The target is a flavodoxin-like domain from a bacterium of the phylum Pseudomonadota. The site of interest is a surface formed by a helix near its C-terminus, a neighbouring strand and the surrounding loops, where acidic side chains sit among hydrophobic ones.

Target sequence: MATKLKNLLIVHHSRSGTVHRMAEAVIAGASICENIHLETLNPLHASIKAVKKADAIIIGTPENFGYMSGAVKFFFEEIYYECLDSSRGLPYALFVAAGNDGNGAVSSIERIIKGLGWKAVAEPIISRDGITENTLENCRELGMTLSEGLELGLY

Starting binder, a 66-residue minibinder: MTPPERIAALKGEAQMKMDEQFGFMKLARAADEAGDKKAYAAHRAEVRRLLGEIHDIMLEVTRLKQ

This is the structural model for those sequences.
């Protein structure tokens, strides 16, 4: 009676600041489901294996110069062609610490995701005013949404 | 209703609530972009309510599998 847990992959680079606090909240929300294997990944240490195992992925980035961070861009460059055929339909969600309004980071990621064929299963969480209780609560809800969806087999 | 049939029904209900909360999140984002704080708060309250209901469904599905 082997039971394979669903894998939720959370990709973020930050060790401090707004993205880090958002990532902590996402992880806390996702941890509510005991039957989900939760993995975090530093985008600078991209893992094709981790992406291929993932049943859903959440990507966090600051908005730098109107785009995703260089670390997240590097992640996509490393995994794109190796995961292109195997990851179609992968459920994903985003969280962004805005530099401007956050939309540049979202659109830059979504352009790559269109080629990969991943499926948006939540609206992006964008922090425009730094760390607020609303932002952290929204991030907790994002993590909970993804993990419960996986637990219930909704994706 | 047998336990497998009830689990399937609960998962269908959860799917409908998940789709509904996603719709409210889109409305909340639009309200935020428009600066409409009252509409934002109302849409976020609907999201929280629906997520709570989905959580309750998850607990019941887990119970039925035991």
């Amino acid at each position: 009676m082997a039971t394979k847990l669903k894998n939720l992959l959370i990709v973020h680079h930050s060790r401090s600041g707004t993205v880090h606090r958002m990532a902590e909240a996402v992880i806390a929300g996702a941890s509510i489901c005991e039957n989900i294997h939760l993995e975090t990944l530093n985008p600078l240490h991209a893992s094709i294996k981790a992406v291929k195992k993932a049943d859903a992925i959440i990507i966090g980035t600051p908005e730098n110069f109107g785009y995703m961070s260089g670390a997240v861009k590097f992640f996509f460059e490393e995994i794109y062609y190796e995961c292109l055929d195997s990851s179609r339909g992968l459920p994903y969600a985003l969280f962004v610490a805005a530099g401007n309004d956050g939309n540049g980071a979202v659109s830059s990621i979504e352009r790559i995701i269109k080629g990969l064929g991943w499926k948006a299963v939540a609206e992006p969480i964008i922090s425009r005013d730094g760390i607020t209780e609303n932002t952290l609560e929204n991030c907790r809800e994002l993590g909970m949404t993804l993990s419960e969806g996986l637990e219930l087999g909704l994706y | 209703m047998t336990p497998p049939e009830r689990i399937a029904a609960l998962k269908g209900e959860a799917q409908m609530k998940m789709d509904e909360q996603f719709g409210f999140m889109k409305l909340a984002r639009a309200a935020d972009e428009a600066g409409d704080k009252k509409a934002y708060a109302a849409h976020r309250a609907e999201v929280r309510r629906l997520l709570g209901e989905i959580h309750d469904i998850m607990l019941e599905v887990t119970r039925l599998k035991q």

The binder meets the site with two helices. The first runs past target residues Val121 to Pro124 and reaches Leu154, while the second follows the target helix bearing Asn138, Glu141 and Glu148. Each design below changes the baseline, meaning the best design so far, and is compared with it. All structures and binding outcomes here are computed, not measured.

## Glutamate at 22

Is Phe22Glu likely to harm binding? Yes, it is predicted to be very harmful. On the binder's first helix, Phe22 rests against the target's Val121, Ala122 and Glu123. With glutamate there, the binder cannot be placed reliably. Trading a hydrophobic ring for a negative charge beside Glu123 is a plausible cause.

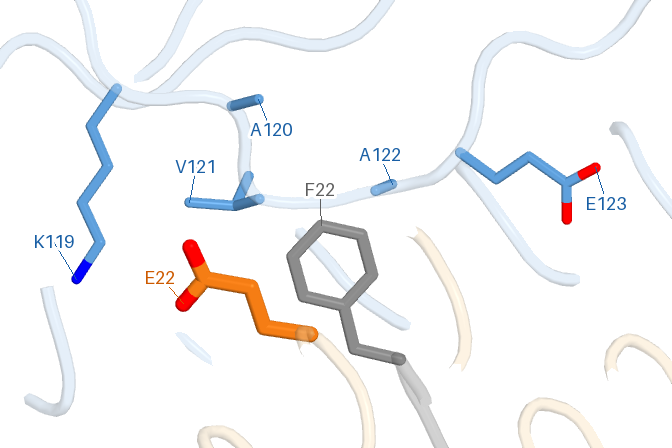
Phe22Glu near target residues Lys119 to Glu123, with the old side chain in gray, the new one in orange and the target's residues in blue. Only one of the repeated predictions is pictured each time, with dashes for its possible hydrogen bonds; some don't hold up in repeat predictions, and the text doesn't count them.

## Threonine at 40

Is Tyr40Thr expected to increase affinity for the target? Yes, a large increase is expected. Tyr40, on the binder's second helix, hydrogen bonds to the target's Asn138, whereas threonine makes no lasting contact.

The binder also shifts. Its Gln15 gains a hydrogen bond to the backbone of Leu154, Met18 trades Thr145 for Tyr155, and Phe22 leaves Ala122 and Glu123 while picking up Lys119. The smaller residue may allow a better overall fit, though its own contacts don't explain the gain. Tyr40Thr becomes part of the baseline.

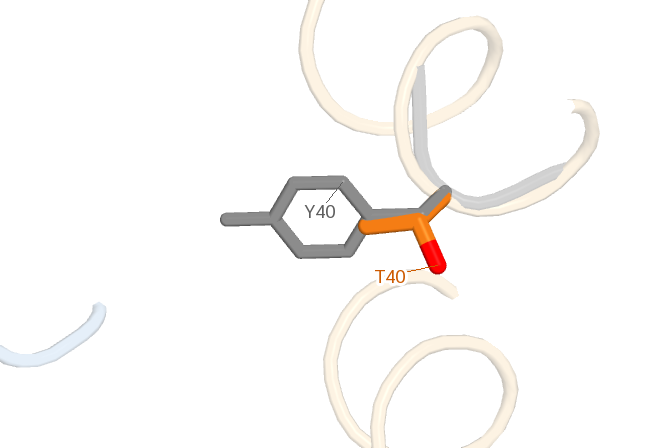
Tyr40Thr, with the old binder laid onto the new pose and no target residue close enough to draw.

## Proline at 28

Is Ala28Pro a favourable change for binding? No, it is predicted to be strongly unfavourable. Ala28 only grazes the target's Glu123, yet the proline design has no dependable binding mode. Proline lacks the backbone NH that a helix needs for hydrogen bonding, so it probably distorts the binder's first helix.

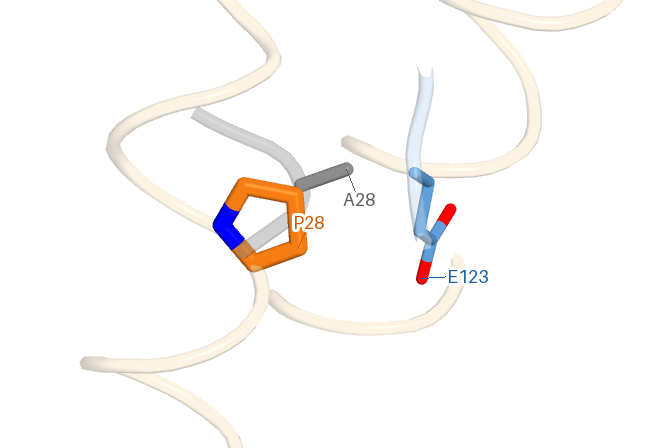
Ala28Pro beside the target's Glu123.

## Isoleucine at 21

Should Gln21Ile go into an affinity-maturation round? No, it seems to undermine predicted binding severely. Gln21, on the first helix, makes only glancing contact with the target's Val121. Isoleucine might look a good partner for valine, but no convincing complex emerges. So light a contact does little to explain the loss.

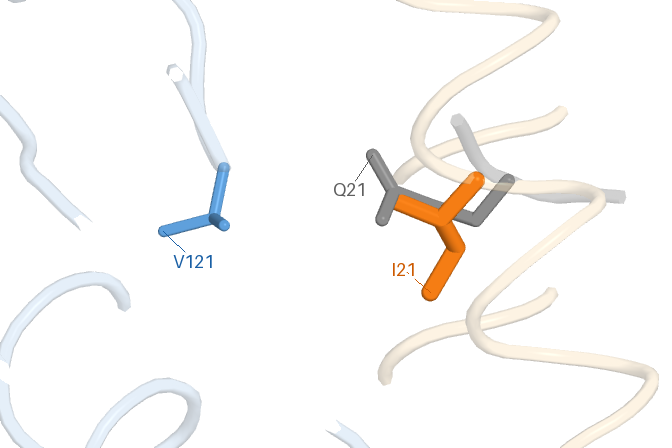
Gln21Ile near the target's Val121, with the variant laid onto the earlier pose.

## Tryptophan at 44

Is the binder predicted to bind better with Arg44Trp? No, much worse. In this baseline, Arg44 reaches from the second helix to lie against the target's Glu123 and form a salt bridge with it. Tryptophan leaves the binder's position uncertain, probably because a rigid, neutral ring cannot replace a flexible positive side chain on this acidic surface.

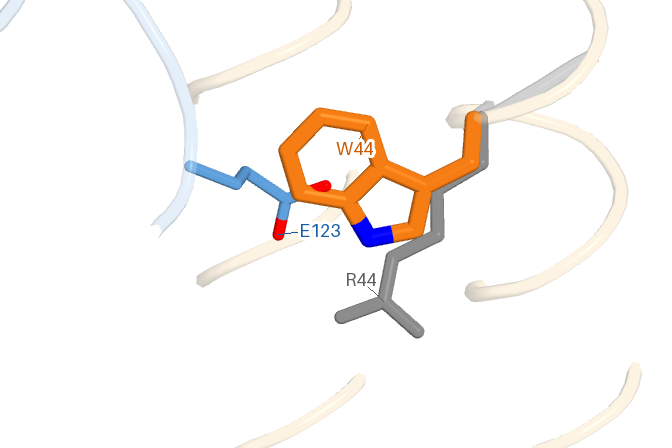
Arg44Trp near the target's Glu123, with the variant laid onto the earlier pose.

## Glycine at 55

Is His55Gly a gain-of-affinity change? No, it sharply reduces predicted affinity. His55, on the second helix, sits against the target's Met144 and Glu148 and hydrogen bonds to the latter. The glycine design finds no clear way to dock. Glycine has no side chain to supply either interaction, and it tends to weaken helices too.

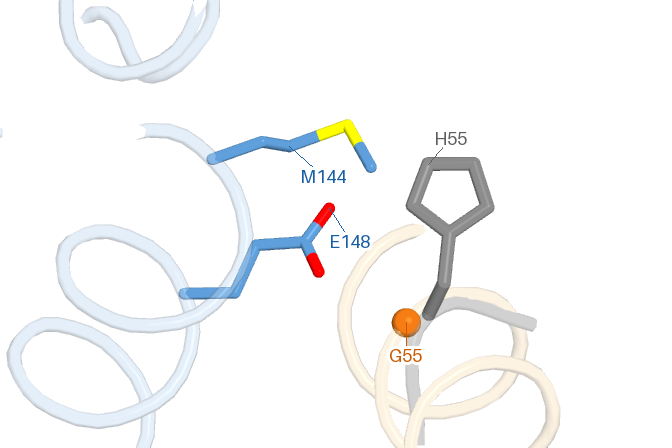
His55Gly near the target's Met144 and Glu148, with the variant laid onto the earlier pose.

## Tyrosine at 55

Is His55Tyr likely to be harmful to binding? Yes, the predicted damage is large, again with no trustworthy placement. Tyrosine keeps a ring and can donate a hydrogen bond, but its polar group sits farther out. Taken with glycine, this suggests that histidine's particular size and geometry suit the target's Met144 and Glu148.

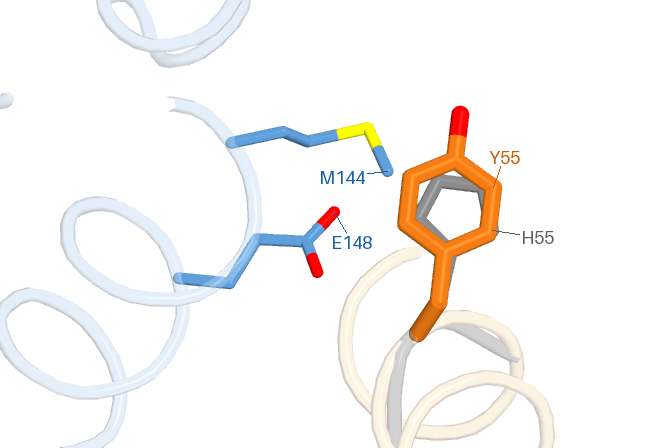
His55Tyr near the target's Met144 and Glu148, with the variant laid onto the earlier pose.

## Tyrosine at 18

Is Met18Tyr expected to raise affinity? No, a steep drop is expected. Met18, on the first helix, nestles against Leu154 and Tyr155 at the target's C-terminus. With tyrosine, the model settles on no reliable complex. Flexible methionine may mould itself to these neighbours in a way that a broad, stiff ring cannot.

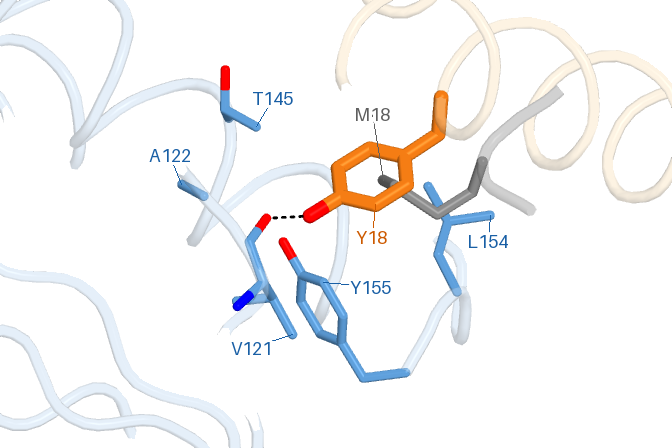
Met18Tyr among the target's Val121, Ala122, Thr145, Leu154 and Tyr155.

## Arginine at 22

Would Phe22Arg favour binding? No, the prediction is strongly unfavourable. The binder's Phe22 now lies against the target's Lys119, Val121 and Tyr155, and arginine leaves the docking unresolved. It brings a positive charge near Lys119, but since glutamate also fares badly, the likelier common problem is putting any charge where a hydrophobic group sat.

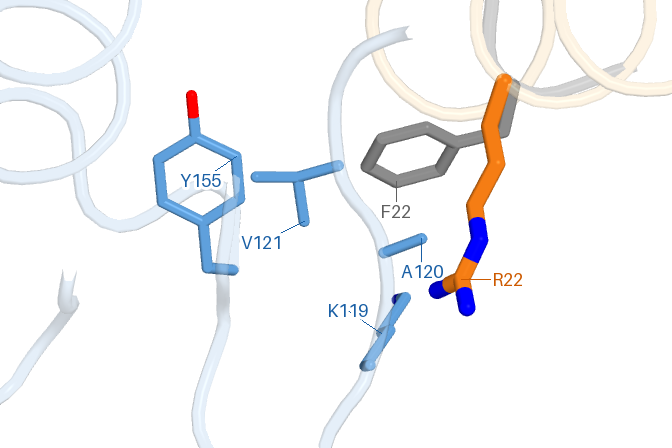
Phe22Arg near the target's Lys119, Ala120, Val121 and Tyr155, with the variant laid onto the earlier pose.

## Isoleucine at 58

Does Met58Ile belong in an affinity-maturation round? No, it appears to weaken modelled binding greatly. Late in the second helix, Met58 touches the target's Glu148, Glu151 and Leu152. With isoleucine the binder adopts a different pose, and the residue meets Thr145, Glu148 and Leu154 instead. A shorter, branched side chain may lack the reach to hold the original arrangement.

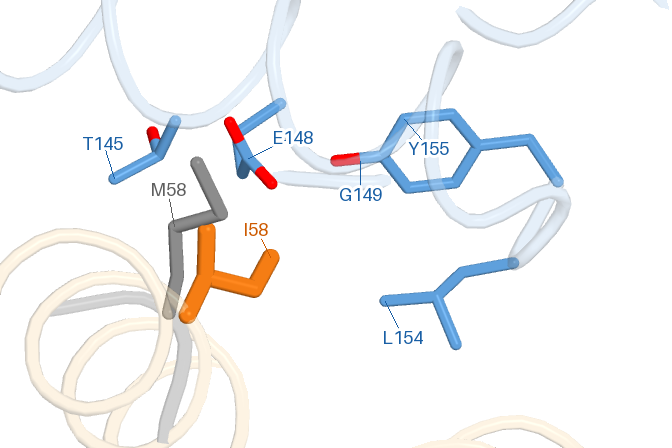
Met58Ile near the target's Thr145, Glu148, Gly149, Leu154 and Tyr155, with the old binder laid onto the new pose.

## Aspartate at 28

Does the binder do better with Ala28Asp? No, it is predicted to bind far worse. The binder shifts, and position 28 goes from brushing the target's Glu123 to brushing Asn138. Binder Arg29 gains a salt bridge with Glu123, and Met18 and Phe22 regain Thr145 and Ala122. However, Ala14 and Gln15 lose their hold on Leu154, and Phe22 leaves Lys119.

These mixed contacts give no clear explanation. Aspartate and proline both suit a helix less well than alanine, which may be the common thread.

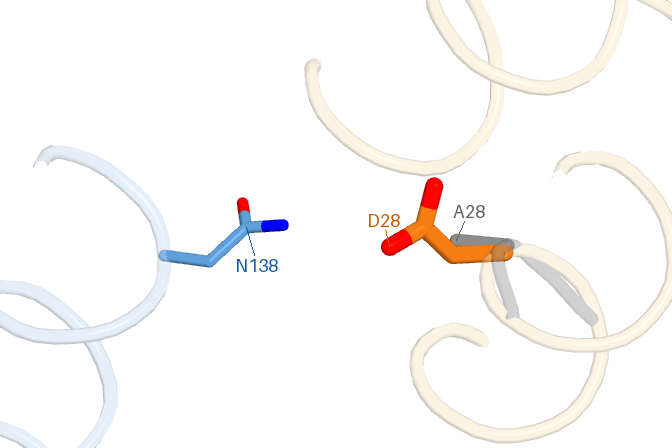
Ala28Asp near the target's Asn138, with the old binder laid onto the new pose.

## Leucine at 21

Is Gln21Leu a change that gains affinity? No, computed affinity falls heavily. As with isoleucine, the binder's slight contact with the target's Val121 gives way to an ill-defined complex. Leucine is comfortable in helices, so the shared problem may be the loss of glutamine's polar amide.

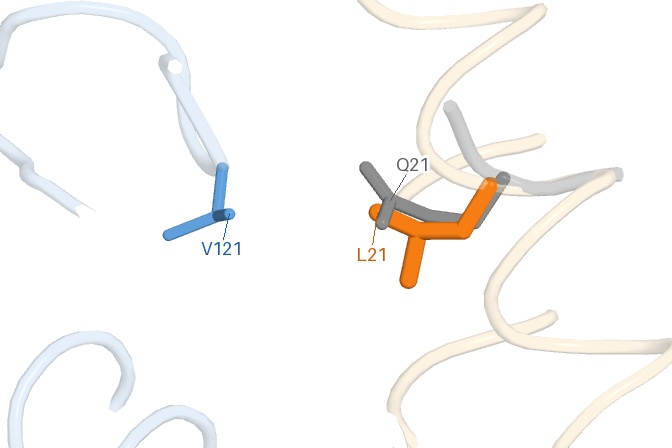
Gln21Leu near the target's Val121, with the variant laid onto the earlier pose.

## Methionine at 22

Is Phe22Met likely to hurt binding? Yes, and badly, according to the prediction. Where phenylalanine meets the target's Lys119, Val121 and Tyr155, methionine yields no credible docking. Being hydrophobic is apparently not enough on this baseline, and a firmer, bulkier shape may matter as well.

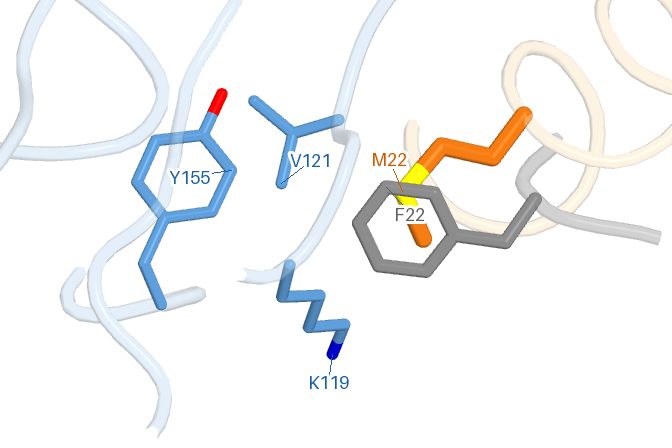
Phe22Met near the target's Lys119, Val121 and Tyr155.

## Glutamate at 25

Is Met25Glu expected to increase affinity? Yes, an increase is expected. Met25, on the first helix, leans on the target's Val121 and Ala122. Glutamate lies along Ala122 and Glu123 and hydrogen bonds to the backbone of Glu123. A backbone NH can partner a carboxylate even when its own residue is acidic, which may account for the gain.

The binder shifts too. Its Met18 returns from Tyr155 to Thr145, Phe22 moves from Lys119 back to Ala122 and Glu123, and Gln15 gives up its bond to Leu154. Met25Glu joins Tyr40Thr in the baseline.

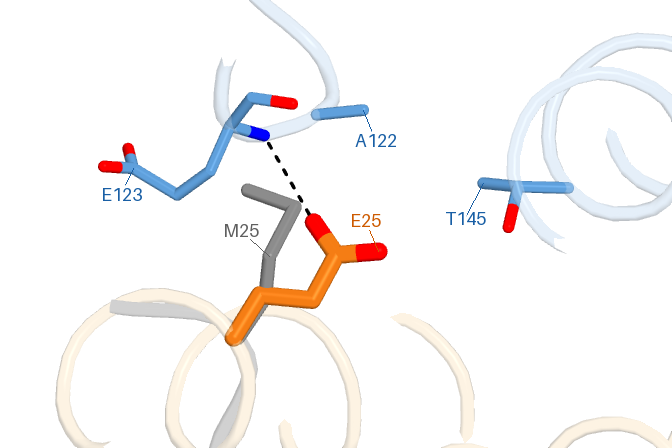
Met25Glu near the target's Ala122, Glu123 and Thr145, with the old binder laid onto the new pose.

## Arginine at 58

Is Met58Arg favourable for binding? Yes, it is predicted to be strongly favourable. In this baseline Met58 contacts the target's Cys33, Glu151 and Leu152. Arginine keeps them all, adds Glu148, and forms salt bridges with Glu148 and Glu151. It seems to offer the reach that isoleucine lacks, plus a charge that complements the site.

Elsewhere, the binder's Lys11, Gln21 and Glu33 gain hydrogen bonds to the Leu152 backbone, Thr145 and Asn103, respectively. Its Ala14, Arg48 and Ile54 ease away from Leu154, Glu137 and Glu148. The baseline is now Met25Glu/Tyr40Thr/Met58Arg.

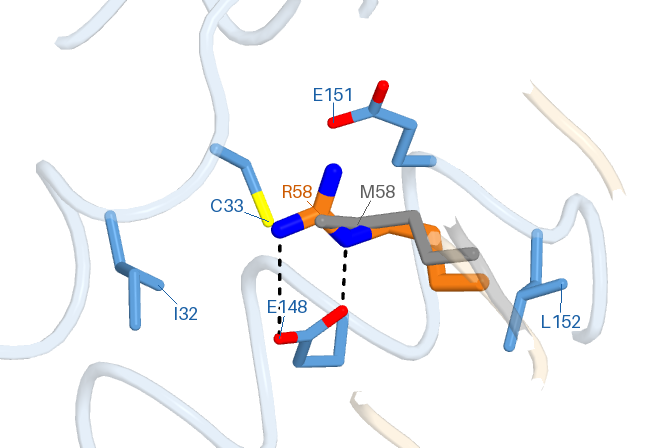
Met58Arg among the target's Ile32, Cys33, Glu148, Glu151 and Leu152.

## Glutamate at 47

Should Val47Glu be taken into affinity maturation? No, it seems to weaken predicted binding. Val47, on the second helix, only skims the target's Glu141. Glutamate puts a like charge close to that residue, and repulsion is the likely cost. Binder Ala14 regains Leu154, but the new hydrogen bonds from Lys11, Gln21 and Glu33 disappear.

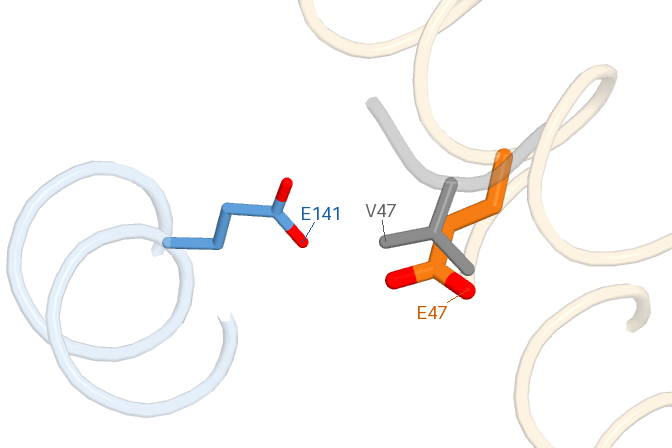
Val47Glu beside the target's Glu141.

## Tyrosine at 54

Does the modelled binder bind better with Ile54Tyr? No, far worse. Ile54, on the second helix, has only faint contact with the target's Glu148 and Leu152. Tyrosine presses against Thr145, Glu148, Leu152 and Leu154 and hydrogen bonds to the backbone at Thr145 and Gly149, while binder His55 gains a hydrogen bond to Glu141.

Across the interface, though, the binder's Met18 loses Leu154, Gln21 loses its bond to Thr145, and Glu25 loses Ala122. The large ring may win its contacts by displacing the first helix.

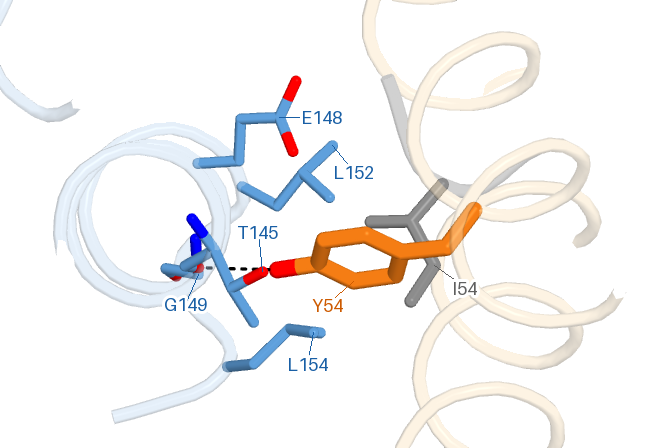
Ile54Tyr among the target's Thr145, Glu148, Gly149, Leu152 and Leu154.

## Isoleucine at 22

Is Phe22Ile a gain-of-affinity change? No, predicted affinity is about the same. Phe22 spans the target's Ala120 to Glu123, while isoleucine merely brushes Val121. Binder Glu25 loses contact with Ala122, and Ala14 regains Leu154.

The contacts don't explain why so little is lost. Isoleucine's stiff hydrophobic shape may serve where methionine's does not, or this baseline may depend less on position 22 than the earlier ones. Phenylalanine stays.

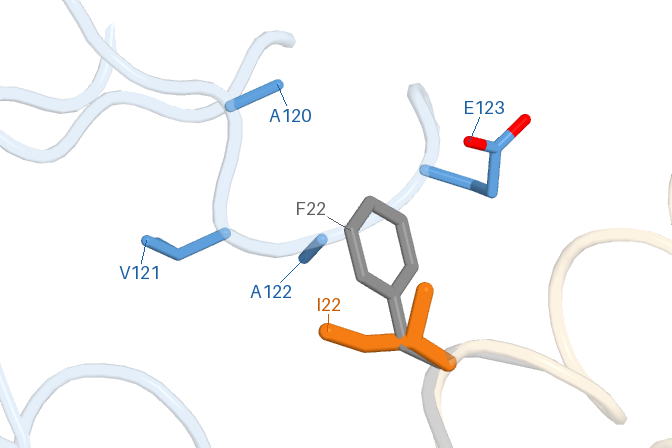
Phe22Ile near the target's Ala120, Val121, Ala122 and Glu123.

## What this target wants

The best design overall is Met25Glu/Tyr40Thr/Met58Arg. It is predicted to bind far better than the starting binder, and its interface is modelled with confidence.

Final sequence: MTPPERIAALKGEAQMKMDEQFGFEKLARAADEAGDKKATAAHRAEVRRLLGEIHDIRLEVTRLKQ

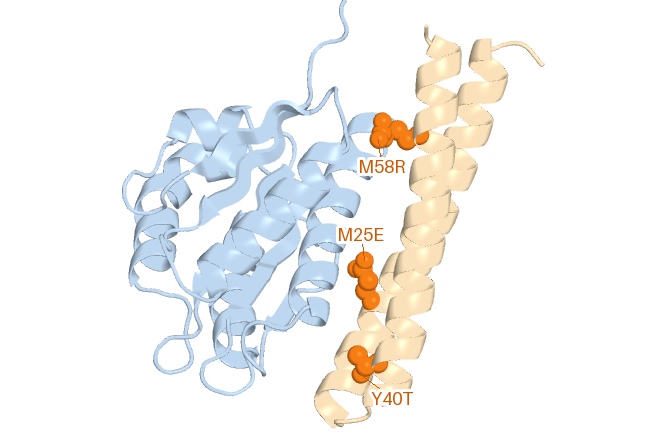
The whole final complex, with the target in pale blue, the binder in pale orange and the side chains that differ from the start as orange spheres.

On the binder's second helix, the predictions favor long, positive side chains facing the target's glutamates: Arg44 and Arg48 at Glu141, and Arg58 at Glu148 and Glu151. They favor histidine at 55, against Met144 and Glu148, and threonine over tyrosine at 40. Leu51 and Val61 add hydrophobic contact, though neither is varied here.

On the first helix, they favor flexible Met18 against Thr145 and Leu154, polar Gln21 bonding to Thr145, and Glu25 bonding to the Glu123 backbone. Position 22 suits a firm hydrophobic group, either phenylalanine or, on the final baseline, isoleucine. The untested Lys11, Arg29, Asp32 and Glu33 supply further polar links to Leu152, Glu123, Arg128 and Asn103.

The predictions weigh against proline or aspartate at 28, charge or methionine at 22, hydrophobic replacements at 21, glycine at 55, isoleucine at 58, and an acid at 47 beside the target's Glu141. They also disfavor larger aromatic rings at 18, 44, 54 and 55, even where the ring makes new contacts of its own.